The target is a putative restriction endonuclease domain-containing protein from an unclassified Alkalinema.

Target sequence: MVTLGLLTAHDRVELIEGQILEMSPQELPHASITSSVGNDLVMKFAGKAWVRQRLPINLSDYSEPEPDIAIVKISPNRYRDRHPTSDEVYWVIEVATSTLNYDRNYKASIYAKANIPEYWVIDIHHHQVLVFRAPNGDRYQIEQVFTAQDTIAPMTFPAIAIVLADCFMPEI

Starting minibinder sequence: QESIEEQIARVSREIYMTMRIIRRTEEKLARARRGGSSREYIRRLERRLRFLYALLAELQAELRRLEREAAQ

Folding the sequences together gives this model.
Amino acid sequence: MVTLGLLTAHDRVELIEGQILEMSPQELPHASITSSVGNDLVMKFAGKAWVRQRLPINLSDYSEPEPDIAIVKISPNRYRDRHPTSDEVYWVIEVATSTLNYDRNYKASIYAKANIPEYWVIDIHHHQVLVFRAPNGDRYQIEQVFTAQDTIAPMTFPAIAIVLADCFMPEI
Amino acid sequence: QESIEEQIARVSREIYMTMRIIRRTEEKLARARRGGSSREYIRRLERRLRFLYALLAELQAELRRLEREAAQ
């Protein structure tokens, strides 16, 4: 017998590779960092890419995740009539709190299968960024770990440097 | 490893979550048809709904099987 009172209207549910997955509610540290990173990227990529936060990307008929941040091709109709497809996505960023293993393993496999060229996991607890590149089959062939001391650029936009310390230190 | 009661609870939650995605997809499809979205997008939503309805039916059948087993 189902006890529906255990599920709330705020539960986040995603369709991923034919499976229905329930996500934890977003906590304040996660929301704060996601918003800060997203706002910085909007400014840095103005005129170069659309920066979407917690909006769907359409990987297949049966897979439509809502990544924390997705950096996508500029669309003439601004995605008013559909969501971006995987070939329109330059880069996905997930902000991990208690979900590091899920983001590092399962989500990385999903994005690699969809040929998303670059995937970052911002690991709040360990103050590191996992960067995945070169998708092939169900995994990325390149995985690198960076820290707050590093400055790196996304592969598609090598002239746009991201100071990783800014991912972990809130603005005043 | 799961008890029958735990399996019933898990499948029941999967049914509920599947029904939520079905509702969202039905709403997306209705809006896409009214708003003149491309035929390709509408057909994608239609295929997705067919998959979701089939999944729901399988989960409901599984729940009935588990409930019969628990009544033993």

All structures and outcomes here are computed rather than measured, with each effect drawn from a comparison of predicted interfaces.

## Mutant 1: R47→S

With R47→S, in the binder's second helix, predicted binding is weaker than for the starting design, which remains the parent (the best design so far). R47 forms a salt bridge with target D61, and serine has neither the charge nor the reach to replace it. This loss is a plausible cause, although the mutant cannot be placed reliably on the target.

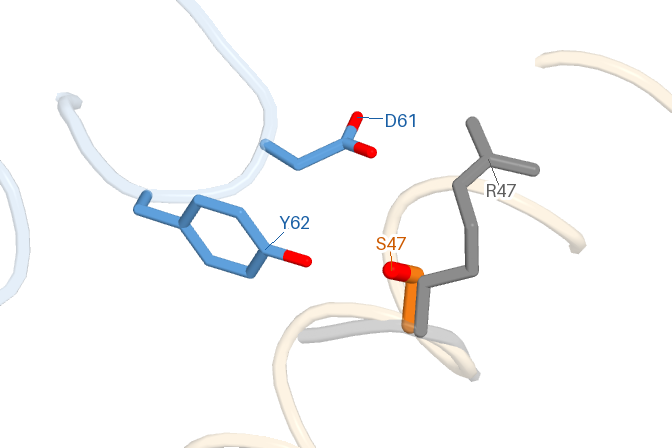
R47→S overlaid on the parent's pose, with the old side chain in gray, the new one in orange, and target D61 and Y62 in blue. Each close-up shows one of several predicted models, with close polar atoms joined by dashes; the text goes by what most predictions agree on, which may be fewer bonds.

## Mutant 2: R20→N and F51→M

Combining R20→N in the first helix with F51→M in the second leaves predicted binding about the same, and neither is kept. R20 hydrogen-bonds to the backbone of target D11, whereas the shorter asparagine only grazes D11 and V13. F51 lies against target G18 and Y62; the flexible methionine retains Y62 and exchanges G18 for L15. The two mutations may each be neutral, or they may cancel.

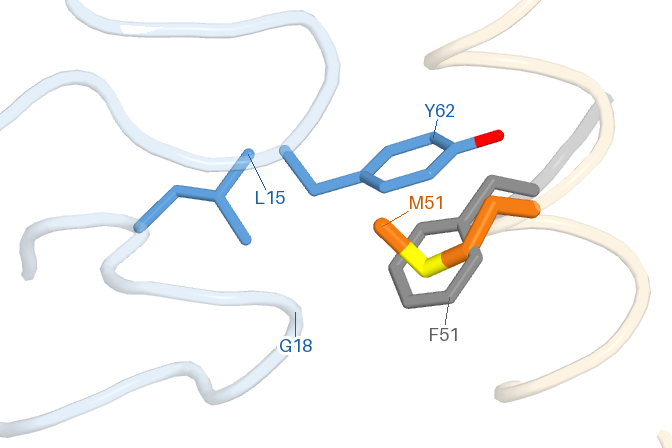
F51→M beside target L15, G18 and Y62.

## Mutant 3: F51→L and L55→Y

The second-helix pair F51→L and L55→Y scores below the parent. Leucine removes the aromatic ring that rests on target G18 and Y62, while tyrosine adds bulk where L55 just reaches target I20. The mutant's pose is uncertain, so lost packing and crowding both remain possible explanations.

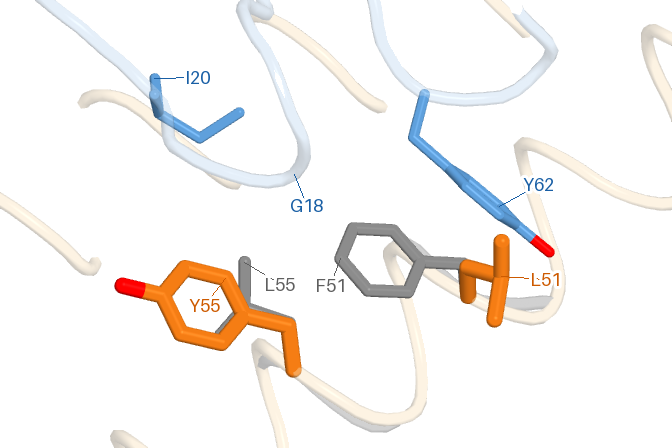
F51→L and L55→Y overlaid on the parent's pose, near target G18, I20 and Y62.

## Mutant 4: R47→K

The predicted effect of R47→K is negative. Lysine preserves the positive charge that pairs with target D61, yet the complex is not modelled with confidence. Together with the serine result, this suggests that charge alone is insufficient, and that the salt bridge benefits from arginine's longer reach and its flat guanidinium group, which can donate several hydrogen bonds.

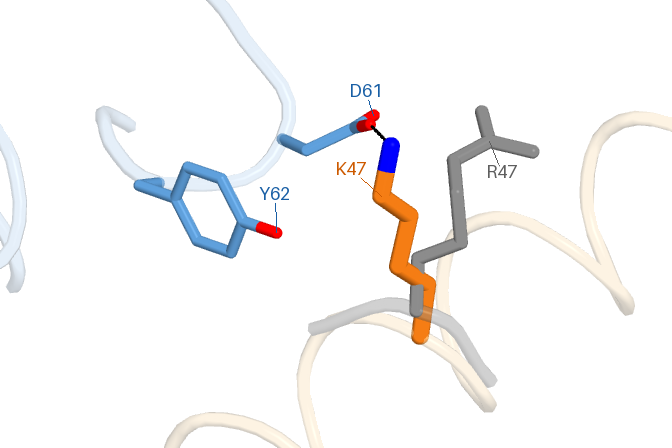
R47→K beside target D61 and Y62.

## Mutant 5: Y16→S, R44→L and F51→L

A mutant carrying Y16→S, R44→L and F51→L is predicted to bind more weakly. In the parent, Y16 of the first helix rests on target L7, and R44 of the second lies against target D61 in a salt bridge. The mutations remove that ring and that charge, along with the ring facing target G18 and Y62. No reliable pose emerges, and the cost cannot be assigned to any one mutation.

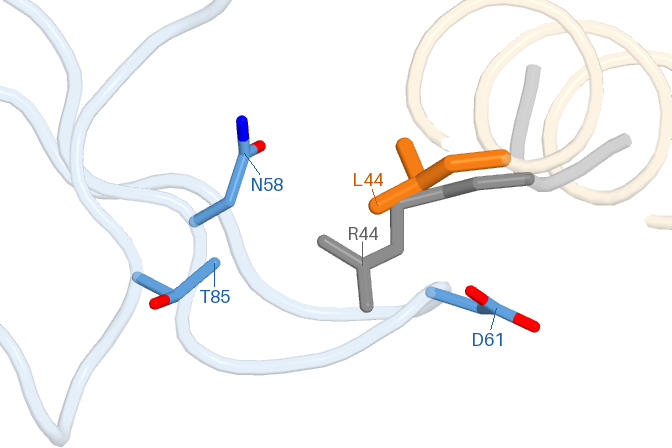
R44→L with target N58, D61 and T85.

## Mutant 6: M17→E, F51→L and L52→R

Predicted binding is weaker with M17→E, F51→L and L52→R. M17, in the first helix, packs against target V13 and E22, so glutamate would bring a negative charge beside a nonpolar residue and another acid. L52→R likewise introduces charge near target I20. These mismatches are inferred from the parent, as the mutant's placement is doubtful. F51→L recurs in these weaker-scoring mutants but is never tested alone.

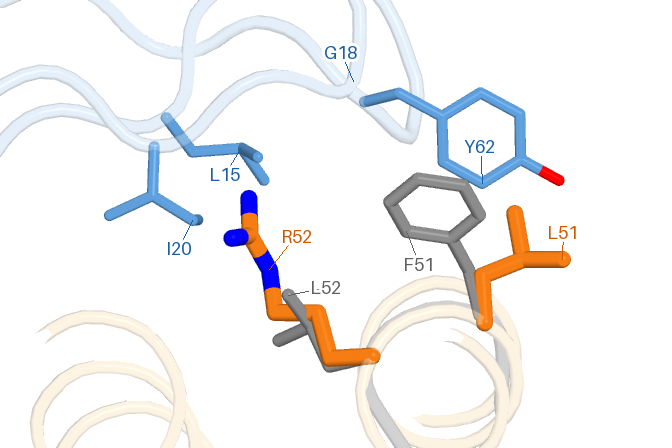
F51→L and L52→R overlaid on the parent's pose, near target L15, G18, I20 and Y62.

## Mutant 7: S12→A and F51→Y

The mutant with S12→A and F51→Y is predicted to bind more tightly and becomes the parent. Tyrosine preserves the ring's packing against target G18 and Y62 and adds a hydrogen bond to the G18 backbone. In the first helix, S12 only brushes target V2, and alanine makes no lasting contact. The added hydroxyl at position 51 is therefore an attractive explanation, but alanine also favors helices, and the two contributions are not separated.

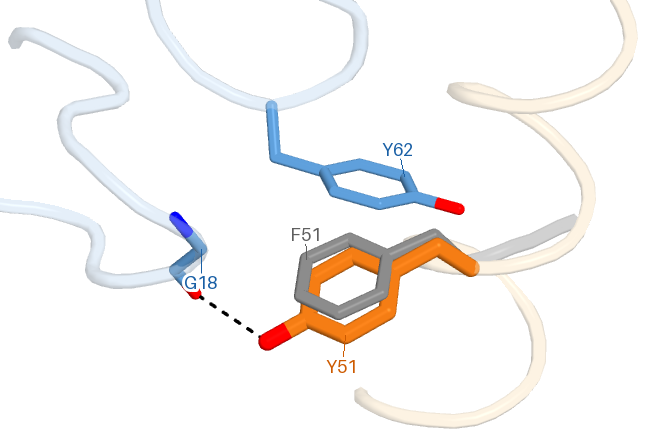
F51→Y beside target G18 and Y62.

## Mutant 8: R13→Q and R23→Y

Together, R13→Q and R23→Y in the first helix score far below the parent. R13 forms a salt bridge with target E22, which neutral glutamine cannot reproduce, while R23 has no stable partner on the target. This points tentatively to position 13, though the mutant has no dependable pose and R23→Y may contribute.

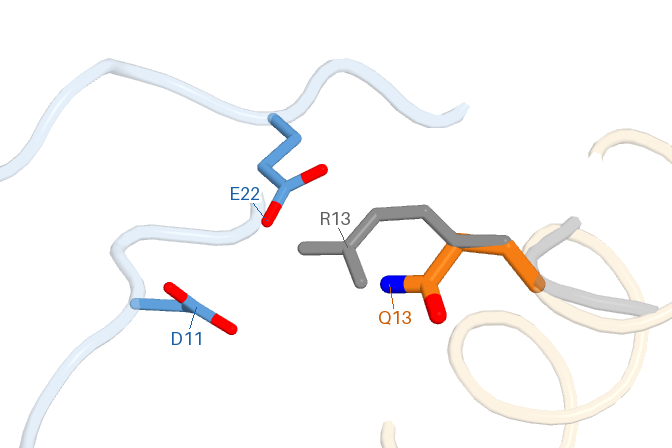
R13→Q overlaid on the parent's pose, near target D11 and E22.

## Mutant 9: R23→W and R24→Y

The adjacent first-helix mutations R23→W and R24→Y have a negative predicted effect. R24 hydrogen-bonds to the backbone of target V13 and forms a salt bridge with target E66; tyrosine loses both and establishes nothing lasting in return. Position 23 stays disengaged with either side chain. The likely cost is the exchange of useful polar contacts for rings that find no surface to settle on.

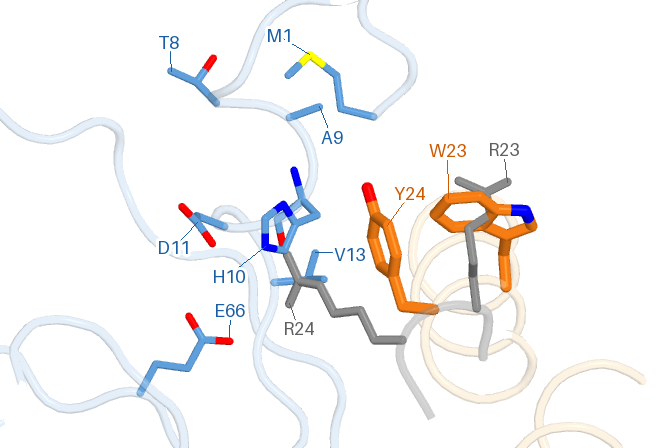
R24→Y and R23→W with target residues including D11, V13 and E66.

## Mutant 10: R20→L

Predicted binding is stronger with R20→L, which is carried forward. Arginine's hydrogen bonds to the backbone of target T8 and D11 give way to nonpolar packing on target V13. The neighboring binder residues also adjust: Y16 gains hydrogen bonds to target D11 and the T8 backbone, and R24 gains one to the D11 backbone while losing its salt bridge with target E66. The benefit may come from this rearrangement as much as from leucine's own contact.

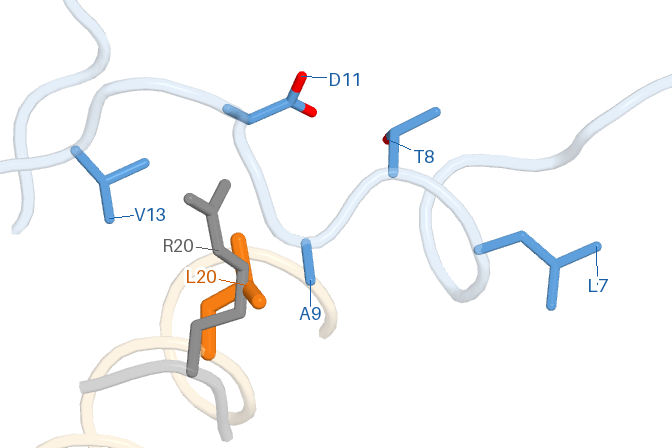
R20→L with target L7, T8, A9, D11 and V13.

## Mutant 11: S37→N

S37→N, in the loop between the binder's helices, scores below the parent. Asparagine retains serine's hydrogen bond to the backbone of target D81 and also packs against that residue, while binder R44 loses its packing on target S60. These modest shifts do not clearly explain the result.

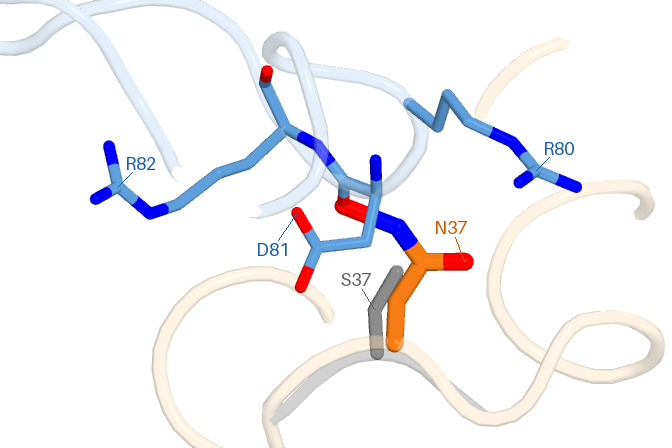
S37→N beside target R80, D81 and R82.

## Mutant 12: K28→Q

The predicted effect of K28→Q, in the first helix, is positive, and this mutant becomes the parent. Glutamine replaces the salt bridge to target E64 with a hydrogen bond and still rests on target H83. In the second helix, binder Y41 gains packing on target N58 and T85 and a hydrogen bond to the H83 backbone, while binder S37 releases target D81. Closer seating of Y41 may outweigh the lost ion pair.

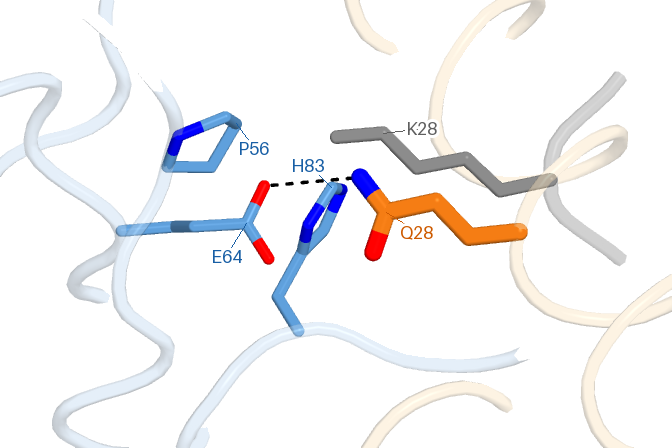
K28→Q with target P56, E64 and H83.

## Mutant 13: Q28→N

Q28→N scores about level with the parent, so glutamine stays. Shorter by one methylene group, asparagine loses the hydrogen bond to target E64 and only skims E64, D81 and H83. Binder R48 also ceases to pack on target D61. That these losses are tolerated suggests that a direct bond from position 28 to E64 contributes little.

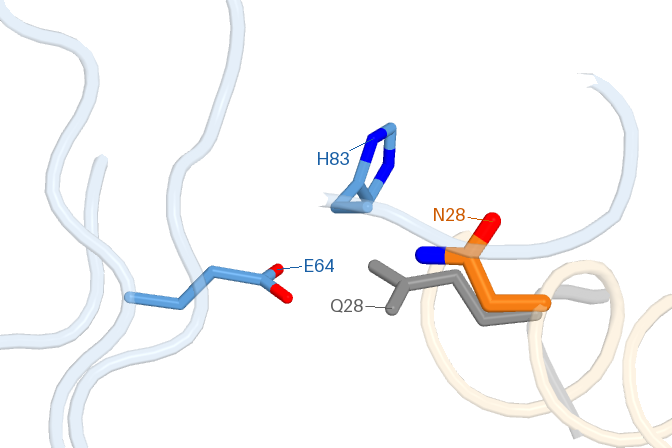
Q28→N beside target E64 and H83.

## Mutant 14: R24→K

Predicted binding is essentially unchanged by R24→K, and the mutation is not retained. In this parent, R24 hydrogen-bonds to the backbone of target V13, whereas lysine forms a salt bridge with target E66. One polar contact appears to substitute for the other, so position 24 accepts an exchange that position 47 does not.

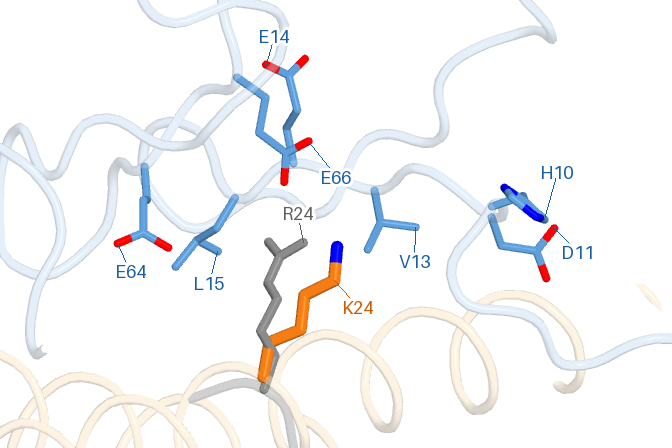
R24→K with target residues including V13, E64 and E66.

## Mutant 15: R48→Y

With R48→Y, in the second helix, the binder is predicted to bind far more weakly. R48 lies against target L15, hydrogen-bonds to target N58 and the backbone of S60 and D61, and forms a salt bridge with target E64. A rigid, neutral ring with a single hydroxyl is poorly suited to this cluster of oxygen atoms. Loss of the network probably explains the drop, though the mutant's own pose is unresolved.

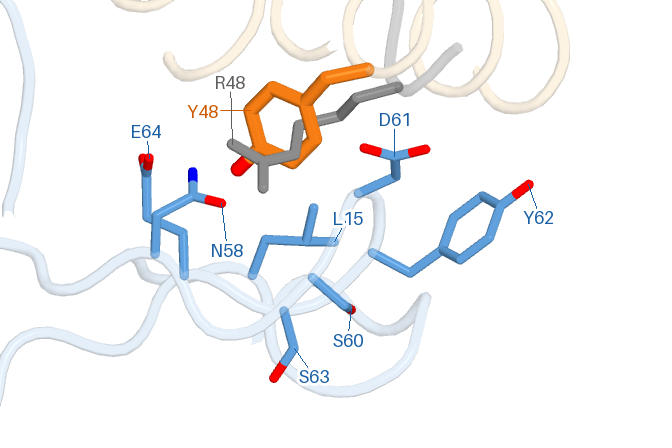
R48→Y with target residues including L15, N58, S60, D61 and E64.

## Mutant 16: R24→K, Y41→W and R48→M

The combination of R24→K, Y41→W and R48→M has a large negative predicted effect, and yields no trustworthy pose. Methionine might preserve R48's packing on target L15, but cannot supply its hydrogen bonds or salt bridge. Since R24→K alone is neutral, suspicion falls on position 48, although the bulkier tryptophan could also disturb Y41's site among target N58, R82, H83 and T85.

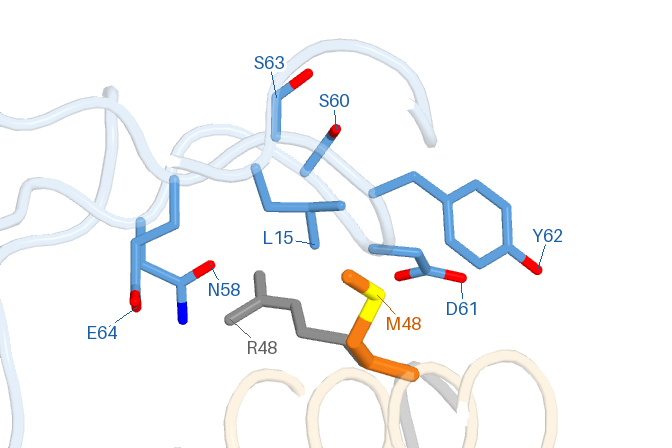
R48→M overlaid on the parent's pose, near target L15, N58, S60, D61 and E64.

## Mutant 17: Y16→A, L20→R and E58→S

The mutant bearing Y16→A, L20→R and E58→S scores above the parent and replaces it. In that parent, Y16 and L20 no longer hold their earlier contacts steadily. A16 now packs on target L7, and the restored R20 lies across target L7 and V13 while hydrogen-bonding to the backbone of T8 and D11. Binder R13 gains a hydrogen bond to the target L6 backbone, and binder M17 also reaches L7. Binder position 58, in the second helix, has no lasting contact in either form.

Because leucine outscores arginine at position 20 in mutant 10, the preference there seems to depend on context. Removing the bulky Y16 may let the target loop settle against the helix, but no mutant isolates this effect.

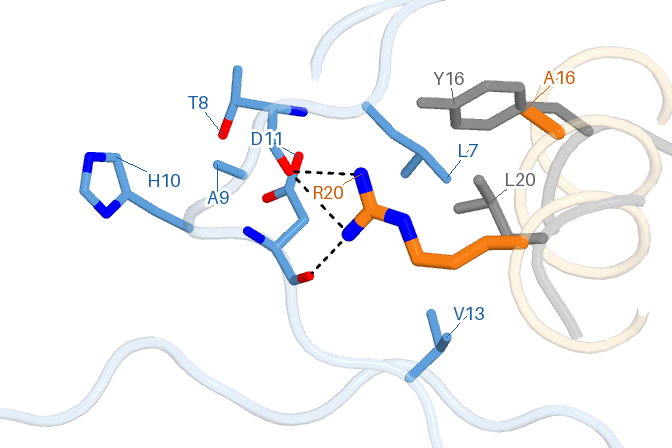
L20→R and Y16→A with target residues including L7, T8, D11 and V13.

## Mutant 18: R13→A, L45→F and L52→N

Predicted binding is much weaker with R13→A, L45→F and L52→N. Alanine cannot maintain R13's salt bridges with target D11 and E22 or its hydrogen bond to the L6 backbone. In the second helix, L45 makes only glancing contact with target N58, and L52 with target L15 and I20, though replacing them could disturb the binder's own packing. The pose is uncertain, but the parallel with mutant 8 implicates R13.

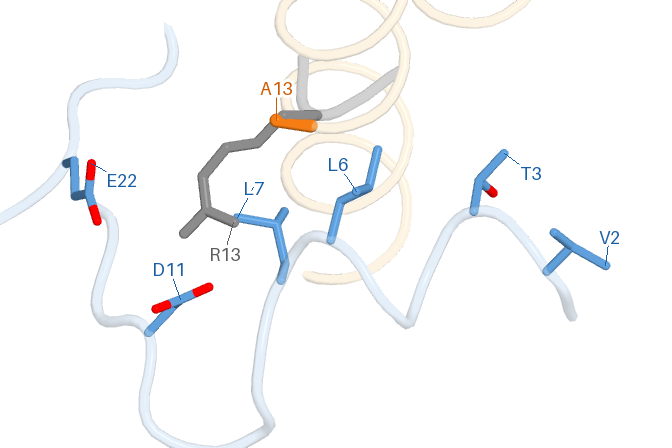
R13→A with target residues including L6, L7, D11 and E22.

## The resulting design

Mutant 17 is the best design overall, scoring far above the start with a confidently predicted interface. It carries S12→A, Y16→A, K28→Q, F51→Y and E58→S, with position 20 returned to arginine.

Final sequence: QESIEEQIARVAREIAMTMRIIRRTEEQLARARRGGSSREYIRRLERRLRYLYALLASLQAELRRLEREAAQ

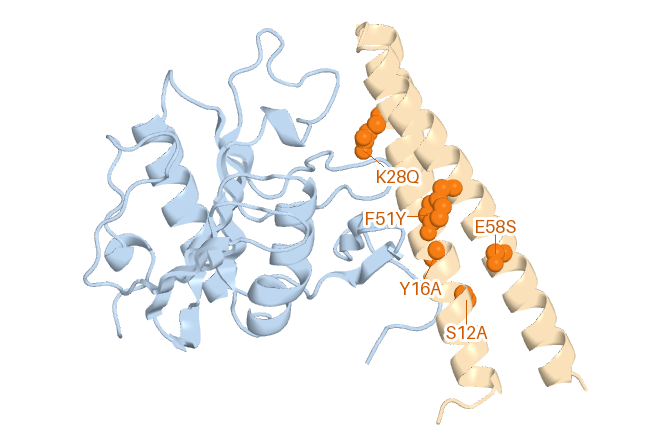
The final complex, with the target in pale blue, the binder in pale orange, and side chains that differ from the start as orange spheres.

The predictions favor a binder that presents arginines to the target's acidic side chains and exposed backbone. On the second helix, R44, R47 and R48 engage the target loop from N58 to E64, with single mutants supporting arginine at 47 and especially 48. On the first, R13 pairs with target D11 and E22, although its importance is inferred from combined mutations. Position 24 accepts arginine or lysine, and position 20 suits arginine or leucine according to its surroundings. At 28, a neutral amide is preferred to lysine despite the nearby target E64.

Between these polar sites, binder A16, M17, T18 and I21 cover the nonpolar surface of target L7, V13 and I20. Tyrosines at binder positions 41 and 51 combine ring packing with hydrogen bonds to the backbone of target H83 and G18, respectively. The predictions argue against replacing R13, R47 or R48, and against asparagine at 37. With less certainty, because the mutations come in combination, they also disfavor leucine at 44 or 51, an aromatic ring at 24, and charge at 17 or 52.